Scientist: A tyrosine on a helix stands out at this site on a universal stress protein from Rhodobacterales, our nanobody's target.

The target sequence is: MYSNILVPIALDNEDDRTPQALNIAKTLAADGATITLLHVVEAVPSYAISYISSDILDATRKGIESEMARLAAENGANSVVIEGHAGRSILDYAEEQGNDLIVIASHRPGMQTLLLGSTATHVVRHALCSVHVLR

The starting nanobody is: QVQLQESGGGVVGPGGSLRLACAFSGRYPGFIVLAWFRQTPGEERDFVAAIAGVGDVTSYGDFVEGRFTITRDNAKNTVNLQMNFLKPEDTADYYCAAFDLRLLSFSDVYWGQGTQVTVSS

In silico complex, binder last:
Amino acid sequence: MYSNILVPIALDNEDDRTPQALNIAKTLAADGATITLLHVVEAVPSYAISYISSDILDATRKGIESEMARLAAENGANSVVIEGHAGRSILDYAEEQGNDLIVIASHRPGMQTLLLGSTATHVVRHALCSVHVLR
Amino acid sequence: QVQLQESGGGVVGPGGSLRLACAFSGRYPGFIVLAWFRQTPGEERDFVAAIAGVGDVTSYGDFVEGRFTITRDNAKNTVNLQMNFLKPEDTADYYCAAFDLRLLSFSDVYWGQGTQVTVSS
Repeated sequence: MYSNILVPIALDNEDDRTPQALNIAKTLAADGATITLLHVVEAVPSYAISYISSDILDATRKGIESEMARLAAENGANSVVIEGHAGRSILDYAEEQGNDLIVIASHRPGMQTLLLGSTATHVVRHALCSVHVLR
Repeated sequence: QVQLQESGGGVVGPGGSLRLACAFSGRYPGFIVLAWFRQTPGEERDFVAAIAGVGDVTSYGDFVEGRFTITRDNAKNTVNLQMNFLKPEDTADYYCAAFDLRLLSFSDVYWGQGTQVTVSS
């Protein structure tokens, strides 16, 4: 049983495994455990930043935050949105917050492969806590 | 996958108007920044306008000088560029672009096929 569970989610057009990841987290949660949904917004490439104003990026970020908050509220969880490299940011957040379990999807939906996606691979290789990989 | 399809290009005289449209697809349109760029042969693409997926937040390239207006309809999955007071220097291929900011493992720019705008005297 785990006390502080992190669930990174992608909000992908083609991947709707958020319900399954949350079910796993709830199943493995100790009484009174904290479950946190995390979305990492990747940095816009430097060439695109010169075209997309900070106001547009801020508005988009707030929209993502609102959707994450809605999902978290529906599931008795907390929500967090951060910017950075996905794999590194998940690891840094988990270490900083003392998460004892990460529940992460292995690849995009609809693909039948033994290979882990780059984010999941990075998290599995470097996490200091338990990792549950959703296939 | 975001797919983009432009329309509305054509030939117009100086001072004329055109309205470009771009149909896009996506499950979370609110997280996608939509933009218009233009390009003349042999040059890099120039930024024309961008619009956030939520709210009325827009930005424009300096050369627009209030002549163009970008609007968005998420219910119809369309973005439009109303171009007024067109000048010969506005002659270019115009591209719709989408910037998807929500993915854990990548960020992508998706481009349409382009639509030609010609302003001739």

Colleague: That is target Y51, which rests against binder framework residues F37 and F47, numbering each chain sequentially. All structures and binding effects here are computed predictions, not laboratory measurements.

Scientist: In the binder's CDR1, F31 lies against target L11, G63, I64 and E67. What does F31L do?

Colleague: Predicted affinity increases, making this mutant the baseline. Leucine keeps target L11 and I64, while binder Y28 and I32 settle against target N13. A smaller hydrophobic side chain may let the loop seat better.

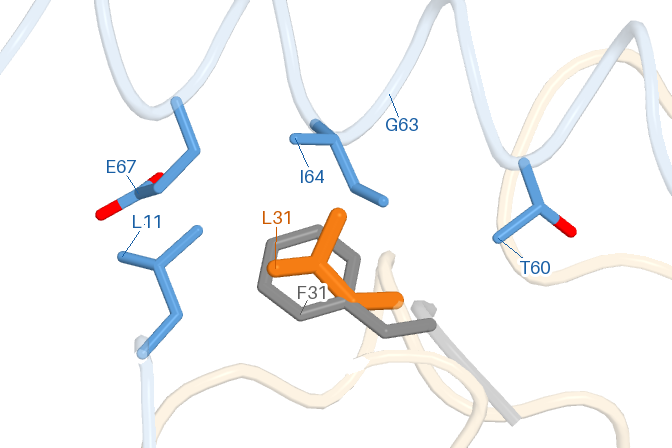
F31L beside target L11, G63, I64 and E67, with the old side chain gray, the new orange and target residues blue. The close-ups each come from a single predicted structure, whose polar contacts are dashed; the description keeps to bonds found in a majority of the models.

Scientist: And G55P, at a CDR2 glycine with no lasting target contact?

Colleague: The predicted effect is strongly negative, and no reliable pose emerges. Contacts don't explain it; proline may strain the loop in this sequence context.

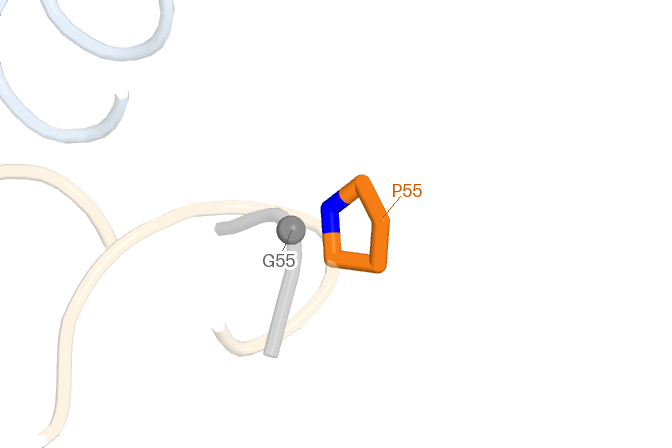
G55P, with no target residue near enough to draw.

Scientist: What about Y28K/D100F/S105N/Y110R? Y28 touches target L11, D12, N13, D16 and E67. D100 and Y110 hydrogen-bond to target N13 and E14 respectively, and S105 grazes target Y47.

Colleague: Predicted affinity decreases sharply, leaving the placement uncertain. Removing several hydrogen-bonding side chains together is a plausible cause.

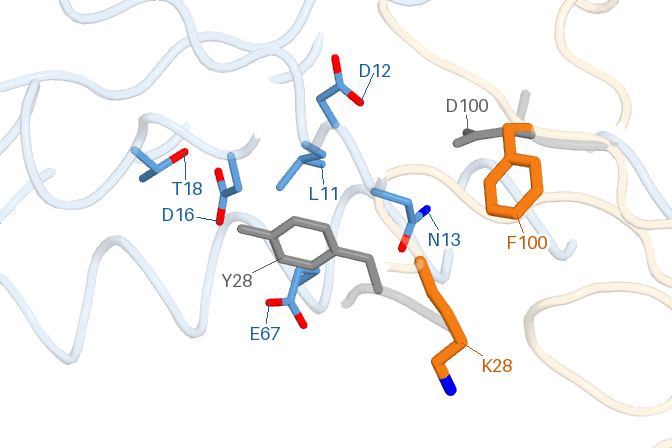
Y28K/D100F overlaid on the earlier pose, near target L11, N13, D16 and E67.

Scientist: F106 in CDR3 only brushes target Y47. How does F106R fare?

Colleague: Predicted affinity is about unchanged, so the baseline stays. Arginine leans on that tyrosine while binder V54 loses target A59, perhaps an even trade.

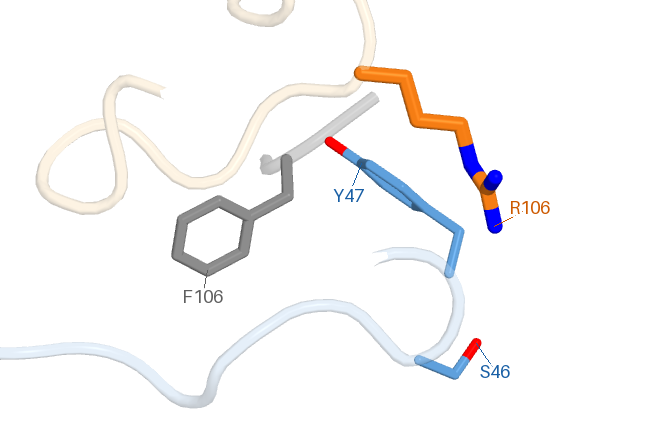
F106R near target S46 and Y47, with the old binder overlaid on the new pose.

Scientist: Take L31Q/I32A/F99Y/F106S. On the target, L31 meets L11 and I64, I32 meets N13, F99 meets Y51 and I52, and F106 skims Y47.

Colleague: There is a large negative predicted effect, with no dependable pose. Added polarity probably suits those hydrophobic patches poorly, though no edit is isolated.

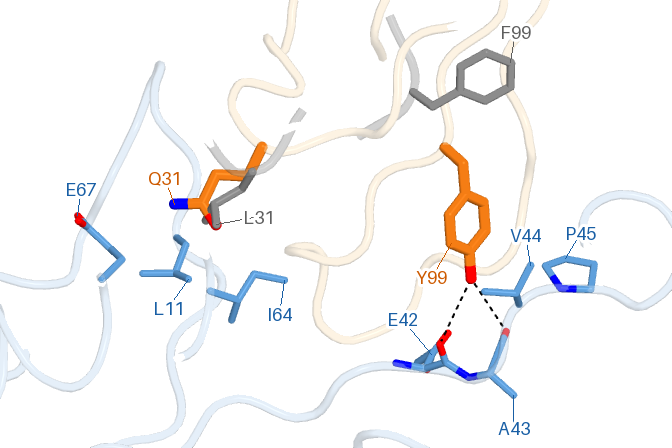
L31Q/F99Y with target L11, V44, P45 and I64.

Scientist: And A50R/V54N/R102H/L104P? A50 grazes target Y51 and I56, V54 touches target A59 and G63, and L104 touches target E42. R102 contacts target H39 and hydrogen-bonds to the target's L11 backbone.

Colleague: Predicted affinity decreases greatly, and the binder cannot be placed with confidence. Crowding by R50 or a distorted CDR3 could be responsible.

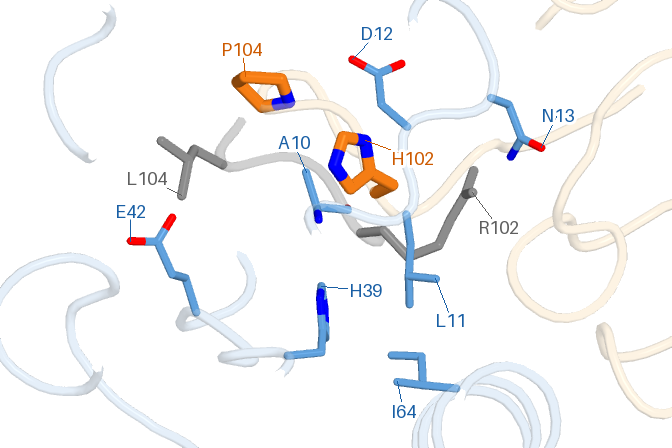
R102H/L104P with target L11, H39 and E42.

Scientist: Suppose we take F106R/D108Y, where F106 brushes target Y47 and D108 has no stable partner.

Colleague: The predicted effect is positive, and both edits join the baseline. R106 just reaches target L115, and Y108 makes no lasting contact. Since F106R alone is neutral, D108Y seems to matter, alone or in combination, but the contacts don't show why.

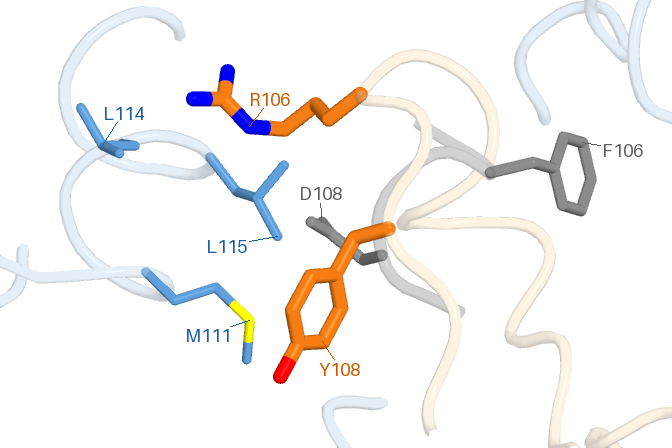
F106R/D108Y near target M111, L114 and L115, with the old binder overlaid on the new pose.

Scientist: A52 in CDR2 sits against target I56. What happens with A52S?

Colleague: Predicted affinity decreases. Serine only skims target I56, A59 and T60, and CDR1 loses backbone hydrogen bonds to target N13. A hydroxyl probably fits this nonpolar spot less well.

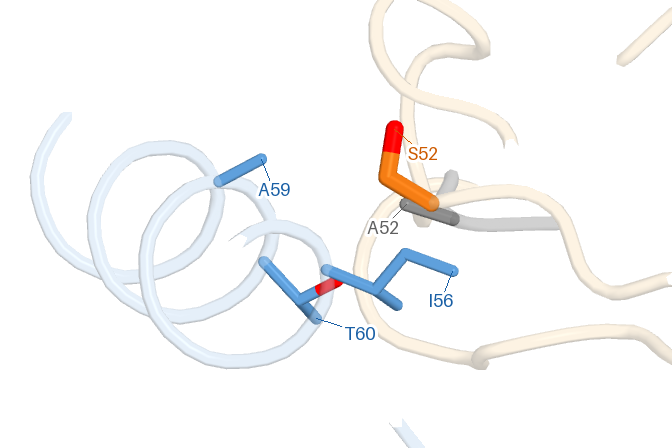
A52S beside target I56, A59 and T60.

Scientist: How about I32M/G55P? I32 rests on target N13, while G55 has no regular contact.

Colleague: The predicted effect is heavily negative. M32 hardly reaches target N13, P55 finds no partner, and binder Y28 and D100 lose contacts with that asparagine. Loosening there may contribute, though G55P alone already does badly.

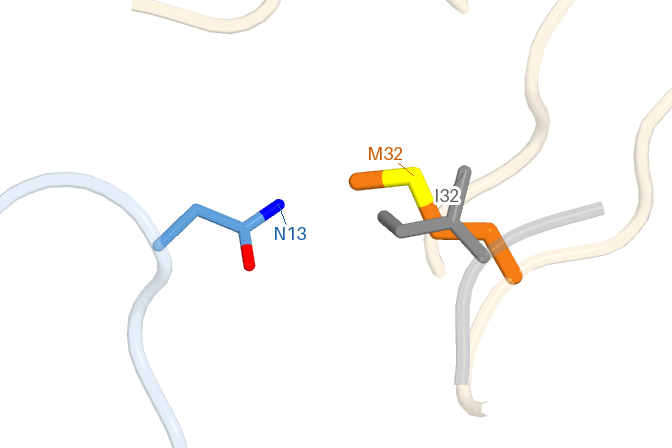
I32M beside target N13.

Scientist: R27 in CDR1 lies along target N13 and D16, with a backbone hydrogen bond to the former. What of R27A?

Colleague: Predicted affinity decreases steeply. Alanine keeps the backbone bond but loses the packing. The acidic target D16 likely favors a long, positive neighbor.

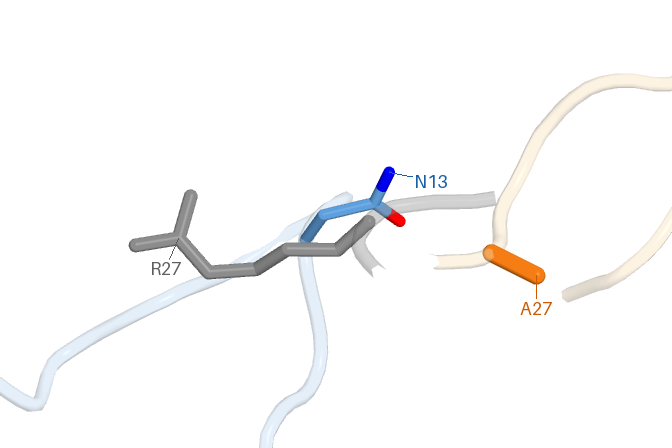
R27A near target N13, with the old binder overlaid on the new pose.

Scientist: Consider L34I/G55P/R102G/L104S. R102 now lightly touches target A10 through N13, and the others have no persistent contacts.

Colleague: Predicted affinity increases, and all four edits enter the baseline. The pose shifts, with G102's backbone hydrogen-bonding to target H39 and binder L103 pairing backbones with target L11 and D12. S104 grazes target A10, D12 and H39, P55 grazes target A59, and I34 stays out of contact. Smaller side chains may let CDR3's backbone approach, even though binder D100 nears the like-charged target D12. No single edit earns the credit, but P55 is tolerated in this setting.

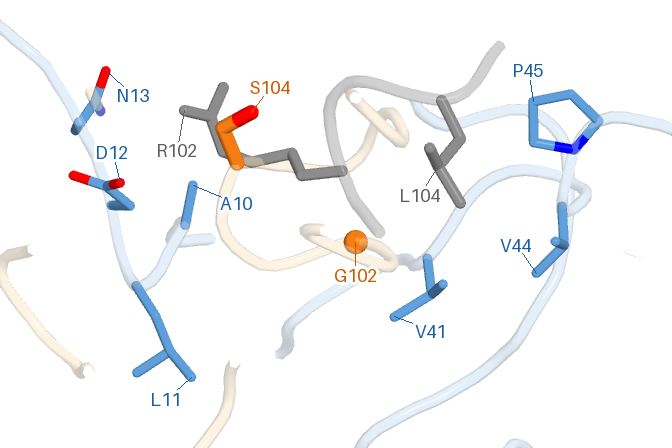
R102G/L104S with target A10, L11, D12 and N13.

Scientist: P29 in CDR1 has no steady partner on the target. Does P29S matter?

Colleague: The predicted effect is roughly neutral, and the baseline keeps proline. Serine finds no partner either, which is probably why.

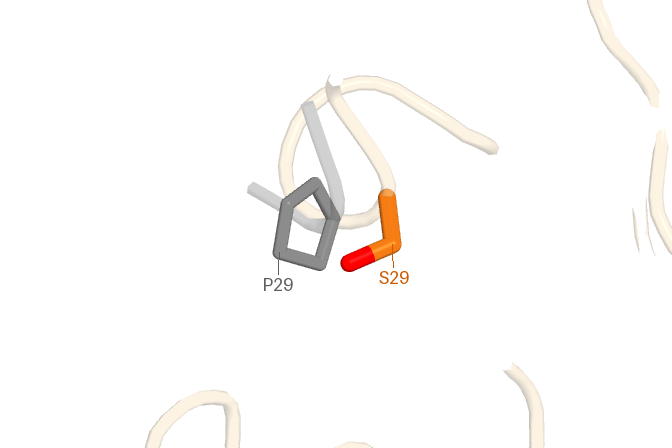
P29S, with no target residue near enough to draw.

Scientist: And G102M/S105T? G102 bonds to target H39, while S105 hydrogen-bonds to the backbones of target V40 and E42.

Colleague: A large decrease in predicted affinity follows. M102 rests on target L11, T105 only grazes target E42 and T119, and binder R106 loses its salt bridge to that glutamate. Extra bulk seems to push CDR3 off the target's strand.

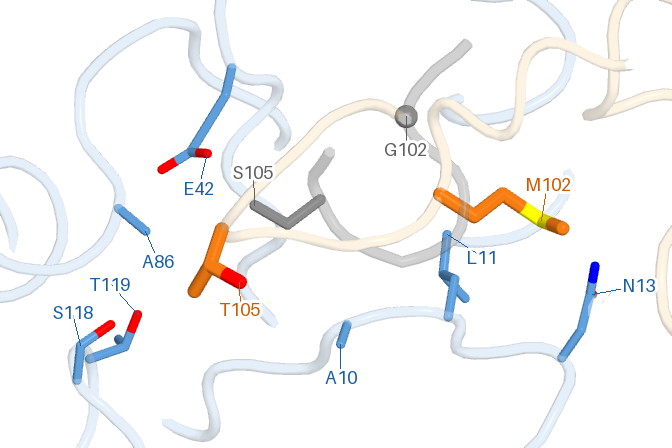
G102M/S105T with target L11, E42 and T119.

Scientist: What about R27K/I51Y/V54Q/F99L? R27 forms a salt bridge with target D16, I51 and V54 skim target I56 and A59 respectively, and F99 covers target A48 and I52.

Colleague: This mutant's predicted effect is strongly negative. K27 keeps the bridge and adds target N13, Y51 still skims target I56, and Q54 pairs backbones with target G63. L99 retains only target I52. The pose shifts and binder L103 loses its backbone bonds, which may outweigh the gains.

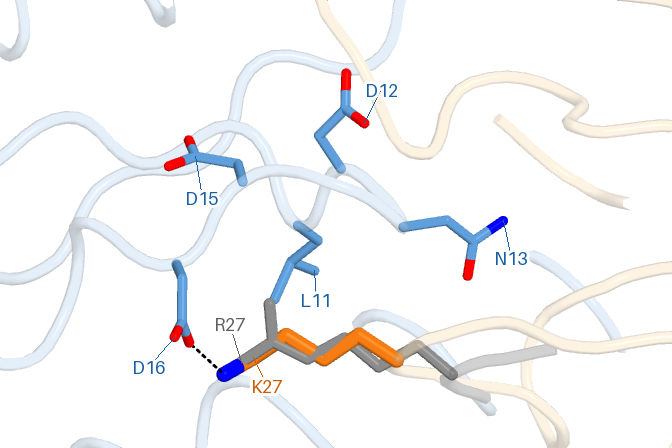
R27K with target N13, D15 and D16.

Scientist: Then Y28E/L101V/G102V/R106Q? On the target, Y28 touches L11 and E67, L101 touches T60, G102 bonds to H39, and R106 pairs with E42.

Colleague: Predicted affinity decreases by a wide margin. In a shifted pose, V101 keeps target T60, but E28 only brushes target N13, V102 grazes target A10, H39 and I64, and Q106 loses contact. Lost aromatic packing, lost charge pairing and crowding could all contribute.

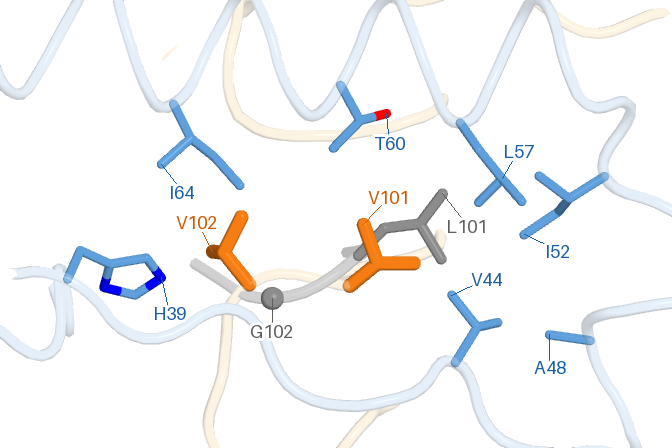
L101V/G102V with target H39, T60 and I64.

Scientist: In P29S/D56K, neither original residue holds a target contact. How does it do?

Colleague: Predicted affinity holds about level, so the baseline stands. Both new residues also stay clear of the target, and contact changes elsewhere may cancel out.

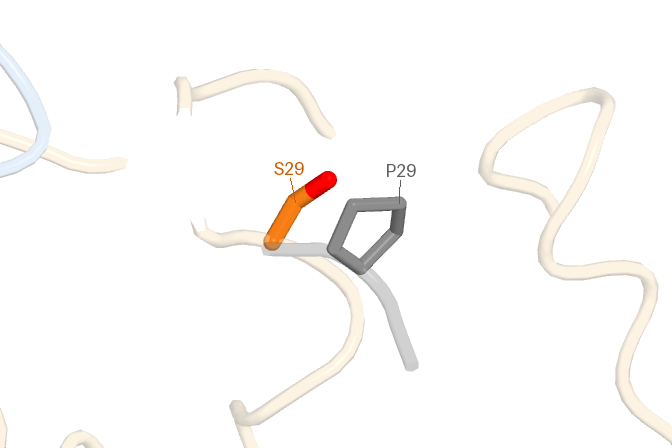
P29S, without any target residue in drawing range.

Scientist: And V54D/S105P? V54 grazes target A59, and S105 bonds to the backbones of target V40 and E42.

Colleague: The predicted effect is negative. D54 has no lasting contact, P105 merely brushes target A10 and E42, and binder R106's salt bridge disappears. Proline lacks serine's hydroxyl and backbone NH, a likely cause, although V54D may contribute.

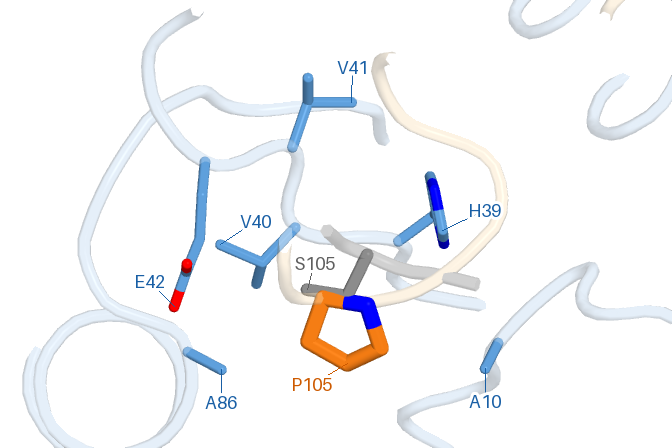
S105P with target A10, V40 and E42.

Scientist: Which design comes out best overall?

Colleague: The one carrying F31L/L34I/G55P/R102G/L104S/F106R/D108Y. Its predicted affinity increases greatly over the start, and its modelled interface is moderately confident.

Its sequence is: QVQLQESGGGVVGPGGSLRLACAFSGRYPGLIVIAWFRQTPGEERDFVAAIAGVPDVTSYGDFVEGRFTITRDNAKNTVNLQMNFLKPEDTADYYCAAFDLGLSSRSYVYWGQGTQVTVSS

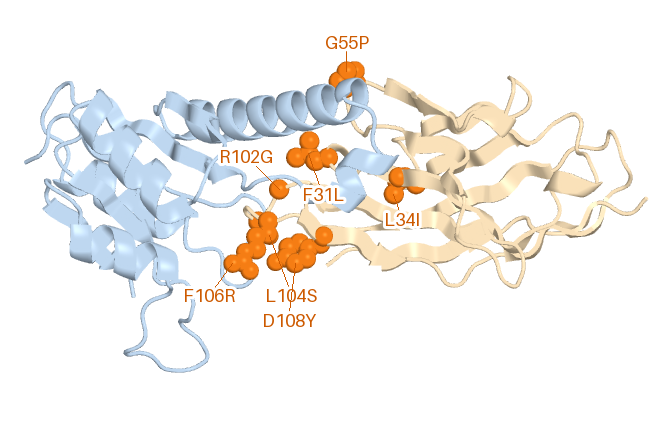
The final complex, with the target pale blue, the binder pale orange and side chains that differ from the start as orange spheres.

Scientist: So what does this target want from a binder?

Colleague: The predictions favor nonpolar cover for its helices: binder F37 and F47 on target Y51, binder F99 on target A48 and I52, and compact binder V33, A52 and V57 around target I56. In CDR1, they favor a long positive side chain at 27 for target D16, an aromatic at 28 for target L11 and E67, and leucine over phenylalanine at 31.

They also favor a CDR3 close enough for backbone hydrogen bonds, with glycine at 102 by target H39, leucine at 103 by target L11 and D12, and serine at 105 by target V40 and E42. Binder R106 adds a salt bridge to that glutamate. The predictions argue against shortening R27 to alanine or making A52 polar and, less directly because those edits come in groups, against bulk at binder position 102 or replacing S105.